The target is a bacterial protein annotated as dihydroorotate dehydrogenase, possibly a single domain of it. The site approached by the binder, a nanobody, consists mainly of a short helix and neighbouring loops, which offer nonpolar side chains and exposed backbone.

Target sequence: MNDPHPLIYKILTPAQWQAFQNDGQFLGAPIDLADGFIHFSAEHQVEETVAKHFAGQGDLILAEVATDSLGEALRWEVSRGGDLFPHLYAPLALKAVVRHTVLPQLETGSHRFPVQW

Starting nanobody: EVQLLESGGGEVQPGGSLRLSCAASGFTVRDAPMSWYRQAPGKQREWVSTIMKNGAIWYAESVKGRFTISRDNAKNTLYLQMSSLRAEDTAVYYCATVLKYLRGGGDIYEEYWGQGTLVTVKP

The predicted pose of the binder on its target:
């Protein structure tokens, strides 16, 4: 019953973050809409997600989301890699975001993470 | 070619009802997320409702209990049934979707929008 992951993470483009703040809620990136749920990462999954799927795409926003505000709409489901990933079957309220940080794109196309995130 | 054609807009009294339609071509509505958005004069476009391909339905808080999204897969058409209409519901209403295209090297996602239908709720 208790979620062993009190925080989960969403990678957003700056345009998505701006729209999220304006709307007060986030429906998902194009892949989330196409799949029917919002994809998140657990803390240990974030860096690989950024490296695999976001390299070369400009600065990013790392949004930190409290899982205890999400209720039964949050499900942990196996992906093709065999690991469990958090999937949200509802819109994400802005109030659920407890912190956000910019991940600057480096000249190599990778992203810089804060040391103490 | 993907096209979305909205219809059903018009003038209505406060408390009235109106049903919007969005005829889709170039893809199957069952296989894509289908959304309604609206834009009031001088305001940013705002999300209204989405029906996901798996049938899950989401509503903006401002329209919950008053608007119902649905689709008719045989007619390839999305609907928005609006009731208990208020002045703040006056807007151009847009139908939208996101389609996934498989390409060598990765998937591409494209947004498609209709041209809109005007709903005016009289004072």
């Amino acid at each position: 019953m208790n979620d062993p992951h009190p925080l989960i993470y969403k990678i957003l483009t700056p345009a998505q973050w701006q729209a999220f703040q304006n709307d007060g809620q986030f429906l998902g990136a194009p892949i989330d809409l196409a799949d029917g749920f919002i994809h998140f990462s657990a803390e240990h999954q974030v860096e690989e997600t950024v490296a695999k799927h976001f390299a070369g795409q400009g600065d990013l926003i790392l949004a930190e989301v409290a899982t205890d505000s999400l209720g039964e709409a949050l499900r942990w489901e196996v992906s093709r890699g065999g690991d469990l990933f958090p999937h949200l079957y509802a819109p994400l309220a802005l109030k659920a975001v407890v912190r956000h940080t910019v991940l600057p794109q480096l000249e190599t196309g990778s992203h810089r993470f804060p040391v103490q995130w | 070619e993907v096209q979305l054609l909205e219809s059903g807009g018009g003038e209505v009294q406060p408390g009235g009802s109106l049903r919007l339609s969005c005829a889709a071509s170039g893809f199957t509505v069952r296989d894509a997320p289908m959304s309604w958005y609206r834009q009031a004069p001088g305001k940013q476009r705002e999300w209204v409702s989405t029906i996901m391909k798996n049938g899950a339905i989401w509503y903006a808080e401002s329209v919950k209990g008053r608007f119902t999204i649905s689709r008719d897969n045989a007619k390839n058409t999305l609907y928005l049934q609006m009731s208990s209409l208020r002045a703040e519901d006056t807007a151009v209403y847009y139908c939208a979707t996101v389609l996934k295209y498989l390409r060598g090297g990765g998937d591409i996602y494209e947004e498609y929008w209709g041209q809109g239908t005007l709903v005016t709720v009289k004072p």

Residues are numbered sequentially along each chain, not by an antibody scheme. All structures and effects on binding described here were computed, and none was measured in a laboratory.

In the starting model, the nanobody met the helix through P33 in CDR1 and V98 and Y109 in CDR3, which together covered target P30, I31, L33 and A34. In CDR2, K53 hydrogen-bonded to the backbone of target A34, M52 touched target G36, and W58 lay across target L27, Y89, A90 and P91. Framework W47 rested on target Q25 and L27.

## Candidate 1: position 58

The mutation W to H at position 58 came out ahead in the prediction and was kept. Histidine held on to target L27 and P91 but gave up Y89 and A90. Elsewhere, binder T50 reached target L27, the backbone of binder Y59 hydrogen-bonded to target Q25, and binder K100 formed a salt bridge with target D35. In this setting, the smaller ring may have let the nanobody settle differently.

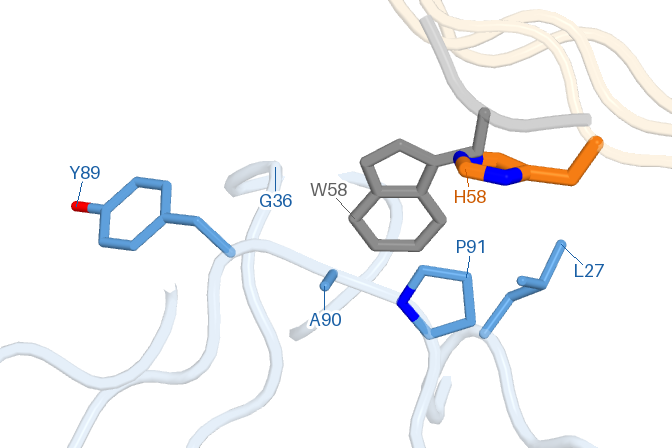
W to H at position 58, with the old side chain gray, the new one orange, and target L27, G36, Y89, A90 and P91 blue. Each close-up shows one of several predicted models, with close polar atoms joined by dashes; the text counts only contacts that most of the models share.

## Candidate 2: position 50

Changing T to F at position 50 was expected to enhance affinity, and it was carried forward. Threonine had touched target L27, whereas phenylalanine spanned L27 and L33, plausibly covering more of this hydrophobic patch. Binder M52 shifted from target L33 to Y89 and A90, while H58 left target L27 and Y59 lost its hydrogen bond.

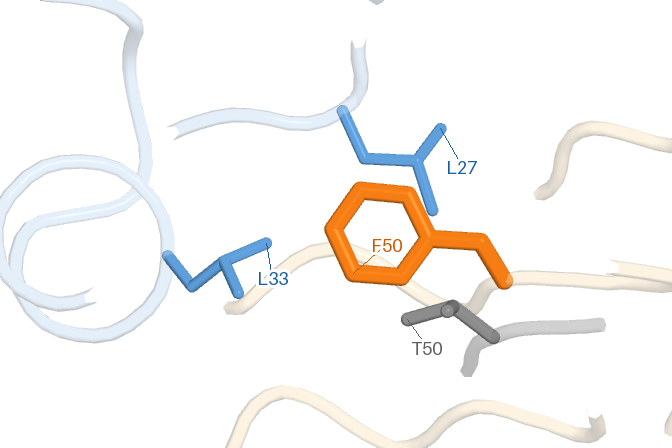
T to F at position 50, beside target L27 and L33.

## Candidate 3: positions 50, 53 and 106

Together, F to T at position 50, K to I at position 53 and G to R at position 106 were predicted to be tolerated, without a gain, and were not adopted. Threonine gave up target L33, and the contacts lost in candidate 2 returned, perhaps in compensation. Isoleucine replaced the hydrogen bond to target A34 with nonpolar contact. Position 106 had no stable partner before or after.

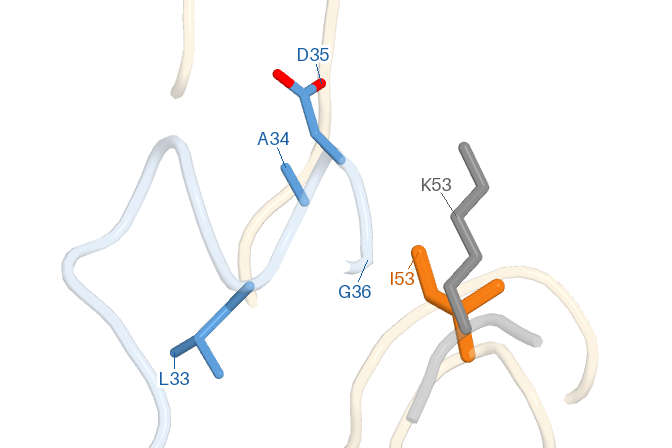
K to I at position 53, near target L33, A34, D35 and G36.

## Candidate 4: positions 52, 53 and 98

Combining M to L at position 52, K to P at position 53 and V to L at position 98 brought a large predicted loss. The original residues had engaged target Y89 and A90, the A34 backbone, and P30 and L33, respectively. The variant could not be placed reliably on the target, and this candidate alone could not show which mutation was responsible.

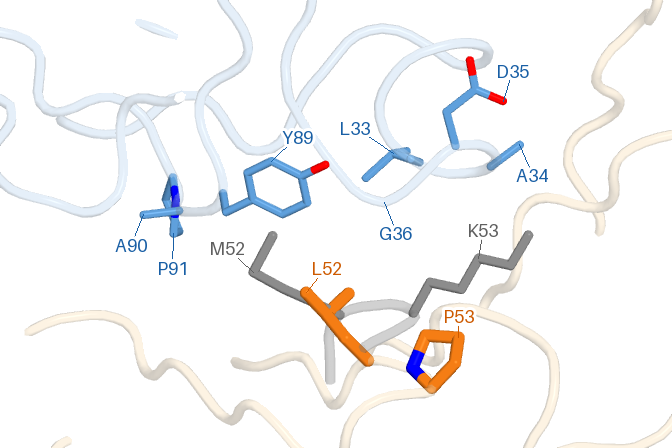
M to L at position 52 and K to P at position 53, laid onto the earlier design's pose near target A34, G36, Y89 and A90.

## Candidate 5: position 53

On its own, K to P at position 53 was predicted to be severely damaging. Lysine had hydrogen-bonded to the backbone of target A34, and no trustworthy complex emerged with proline. Since candidate 3 had lost that bond without harm, the likelier cause was proline's ring restricting the shape of CDR2.

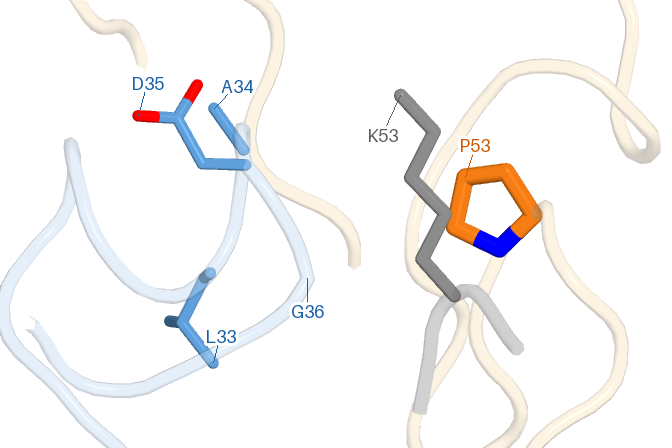
K to P at position 53, with target L33 through G36.

## Candidate 6: position 52

Tried alone, M to L at position 52 also came out far behind in the prediction. Methionine had lain against target Y89 and A90, but the leucine variant's placement was uncertain. A shorter, branched side chain may have fitted poorly with the neighbouring binder residues as they then stood.

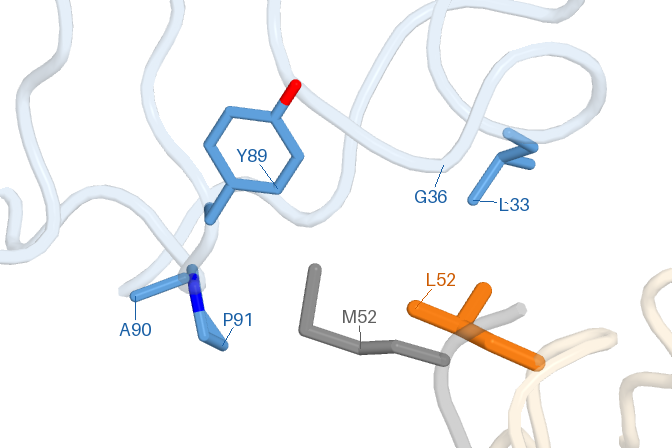
M to L at position 52, among target L33, G36, Y89, A90 and P91.

## Candidate 7: positions 53, 109 and 111

With K to F at position 53, Y to V at position 109 and E to V at position 111, the nanobody was expected to be a much weaker binder. All the replaced residues had met the target helix: K53 at A34, Y109 at P30, I31 and A34, and E111 at P30. No dependable binding arrangement remained, possibly because so much of that hold changed at once.

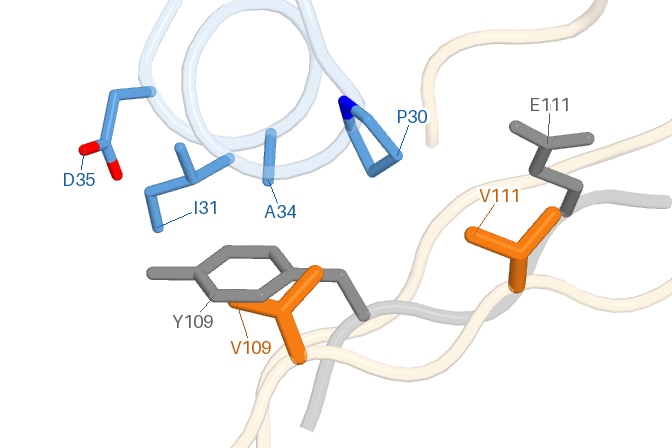
Y to V at position 109 and E to V at position 111, near target P30, I31, A34 and D35.

## Candidate 8: positions 50, 53 and 98

The set of F to T at position 50, K to I at position 53 and V to N at position 98 was expected to reduce affinity sharply. The model gave no convincing complex. The first two mutations had been tolerated in candidate 3, so suspicion fell on position 98, although it was not isolated. Valine had sat against target P30 and L33, whose nonpolar side chains would offer an amide little in exchange for lost water.

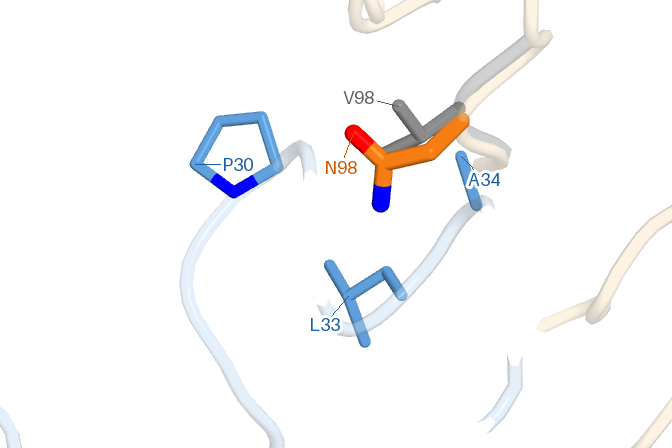
V to N at position 98, superimposed on the earlier design's pose beside target P30, L33 and A34.

## Candidate 9: position 111

The charge reversal E to K at position 111 gave a predicted loss. Glutamate had leaned on target P30, while lysine found no lasting contact. Proline is uncharged, so lost packing or an altered CDR3 shape seemed more plausible than repulsion at that spot.

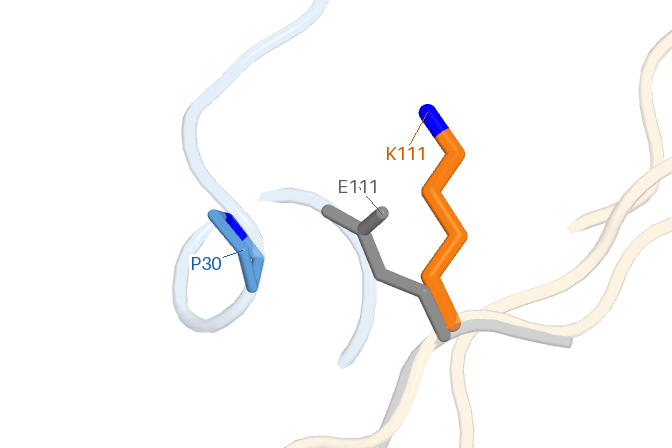
E to K at position 111, with target P30.

## Candidate 10: position 107

Mutating D to Y at position 107 left predicted binding about the same, and candidate 2 remained the best design so far. Neither residue engaged the target consistently, so the aromatic ring apparently had nothing to cover from this part of CDR3.

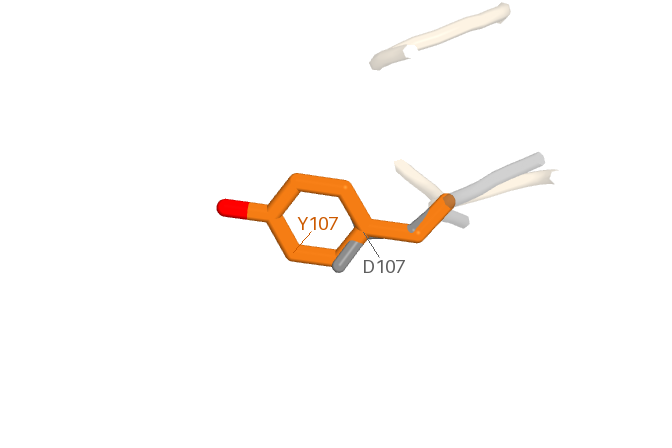
D to Y at position 107, with no target residue close enough to be drawn.

## Candidate 11: positions 58, 109 and 111

A variant carrying H to F at position 58, Y to L at position 109 and E to L at position 111 fell behind in the prediction. Phenylalanine touched target A90 as well as P91, but binder L109 no longer reached target A34, and L111 let go of target P30. Thinner coverage of the helix may have outweighed the added loop contact.

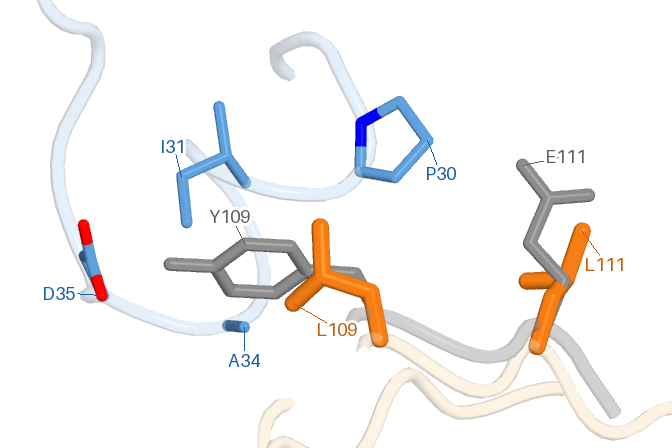
Y to L at position 109 and E to L at position 111, beside target P30, I31, A34 and D35.

## Candidate 12: positions 52, 54 and 58

Introducing M to Y at position 52, N to K at position 54 and H to F at position 58 was predicted to be highly damaging. Tyrosine met target G36 instead of Y89 and A90, and lysine lost asparagine's glancing contact with Y89. Phenylalanine again added target A90. Withdrawal from Y89 was a possible cause, though no single mutation could be blamed.

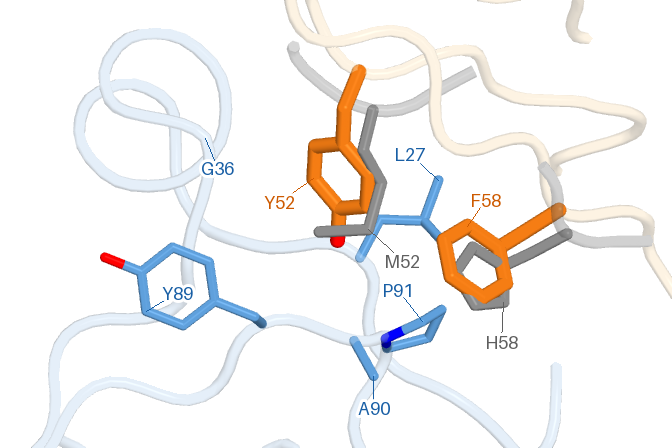
M to Y at position 52 and H to F at position 58, with target L27, G36, Y89, A90 and P91.

## Candidate 13: position 52

The exchange of M to I at position 52 produced a steep predicted loss. Where methionine had reached target Y89 and A90, isoleucine left the binding geometry unresolved. Like leucine, it is hydrophobic but branched, which suggested that shape and reach mattered in this background.

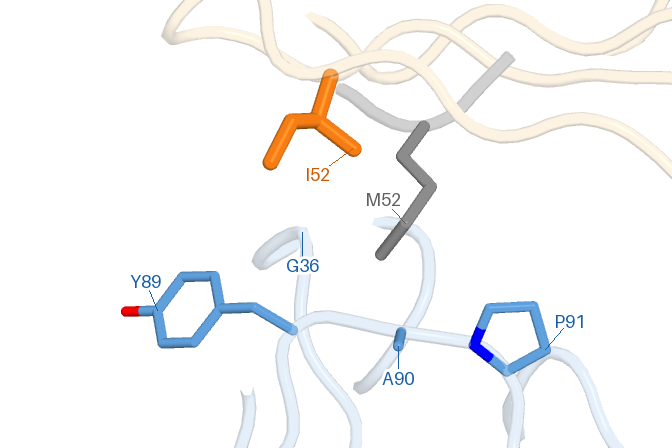
M to I at position 52, near target G36, Y89, A90 and P91.

## Candidate 14: positions 30, 33 and 52

Made together, R to S at position 30, P to V at position 33 and M to L at position 52 came out far ahead in the prediction, giving a new best design so far. Binder position 30 had no regular contact in either form. Valine lay against target G36, where proline had met target L33, and leucine kept target Y89 while releasing A90.

The surroundings shifted too. Binder F50 traded target L33 for P91, K53 gained contact with target D35, N54 closed onto target Y89, and E111 left target P30. Leucine alone had been very damaging in the model, so its effect depended on its companions. Replacing the proline may have reseated the loops so that leucine fitted, but the contributions were not separated.

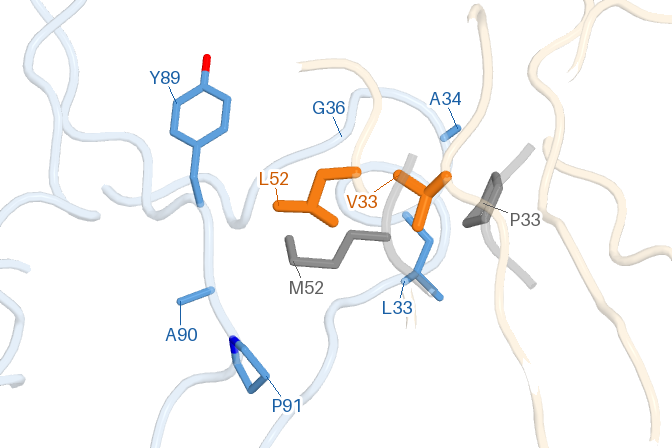
M to L at position 52 and P to V at position 33, among target L33, A34, G36, Y89, A90 and P91.

## Candidate 15: position 33

Going from V to Y at position 33 was expected to make a far weaker binder. Tyrosine rested on target L33 rather than G36, binder L52 moved onto G36, and binder K53 lost its hydrogen bond to target A34. Glycine allows a close approach, which the bulky ring probably obstructed.

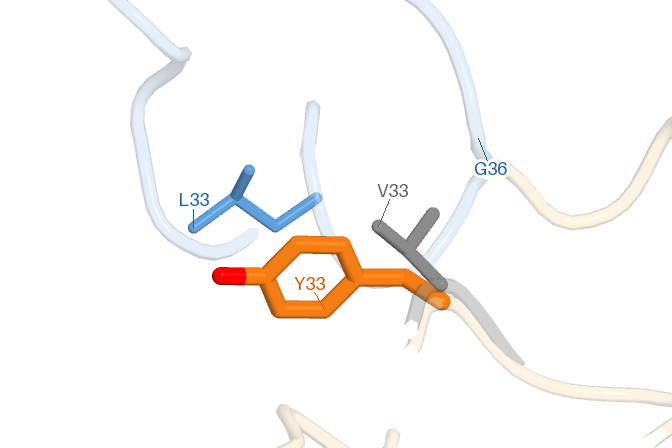
V to Y at position 33, beside target L33 and G36.

## Candidate 16: position 100

The mutation K to S at position 100 was predicted to be neutral and was not retained. The salt bridge to target D35 disappeared, and serine only grazed target A34. The ion pair apparently contributed little, as often happens when water competes for both charges.

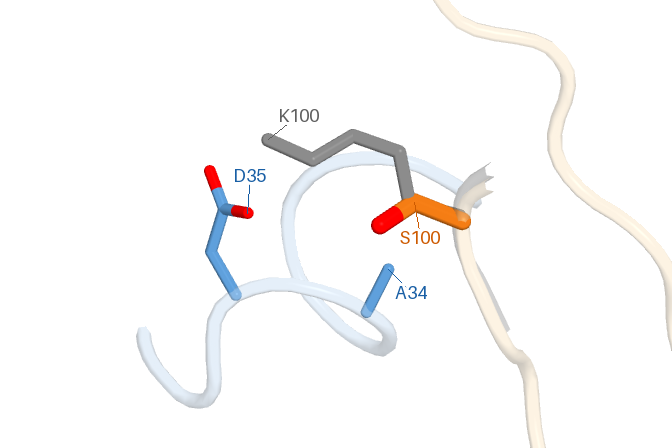
K to S at position 100, near target A34 and D35.

## Candidate 17: positions 50, 53 and 56

Joining F to T at position 50 and K to I at position 53 with A to G at position 56 led to a large predicted loss. Binder F50 had covered target L27 and P91, K53 had engaged target A34, D35 and G36, and A56 had brushed target Y89. The variant had no well-defined placement. The first two mutations, tolerated in candidate 3, may have cost more in the rearranged interface, or glycine may have loosened CDR2.

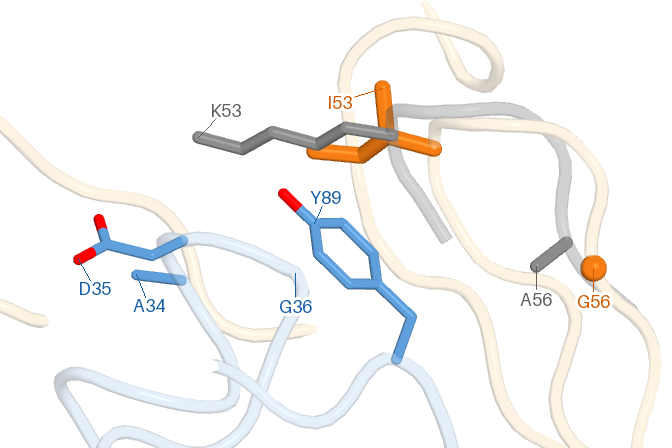
K to I at position 53 and A to G at position 56, with target A34, D35, G36 and Y89.

## Candidate 18: position 58

Reverting H to W at position 58 came out level in the prediction, so histidine stayed. Both residues hydrogen-bonded to the backbone of target Y89 and lay against A90 and P91, consistent with each having a flat ring bearing an NH group. Histidine's earlier advantage thus seemed to depend on its surroundings.

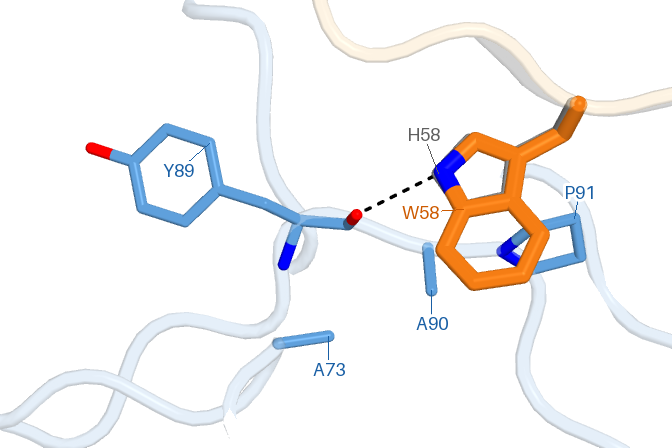
H to W at position 58, beside target A73, Y89, A90 and P91.

## The final design and the target's preferences

Candidate 14 was the best overall, with a confidently modelled interface and a large predicted gain over the start. It carried R to S at position 30, P to V at position 33, T to F at position 50, M to L at position 52 and W to H at position 58.

Final nanobody: EVQLLESGGGEVQPGGSLRLSCAASGFTVSDAVMSWYRQAPGKQREWVSFILKNGAIHYAESVKGRFTISRDNAKNTLYLQMSSLRAEDTAVYYCATVLKYLRGGGDIYEEYWGQGTLVTVKP

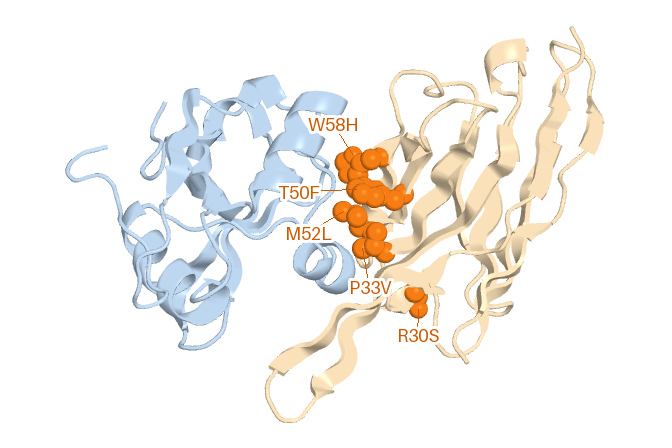
The final complex, with the target pale blue, the binder pale orange, and side chains that differ from the start as orange spheres.

Along the target helix, the predictions favored keeping nonpolar V98 against target P30 and L33 and the broad ring of Y109 over target P30, I31 and A34, although these positions were changed only in combinations. At the helix end, they favored a compact valine at position 33 against target G36, with K53 bonding to the backbone of target A34.

Over the target loops, they favored aromatic cover: F50 on target L27 and P91, supported by framework Y37 and W47, and histidine or tryptophan at position 58 beside target Y89 through P91. Position 52 did best with a hydrophobic side chain reaching target Y89, which meant methionine in the earlier setting and leucine only alongside the CDR1 mutations.

The salt bridge from K100 appeared dispensable, and a ring at position 107 added nothing. The predictions disfavored proline at position 53, tyrosine at 33, lysine at 111, a branched residue introduced alone at 52 and, less certainly, a polar residue at 98. Overall, they favored close, largely nonpolar packing, with CDR1 and CDR2 fitted to the target together.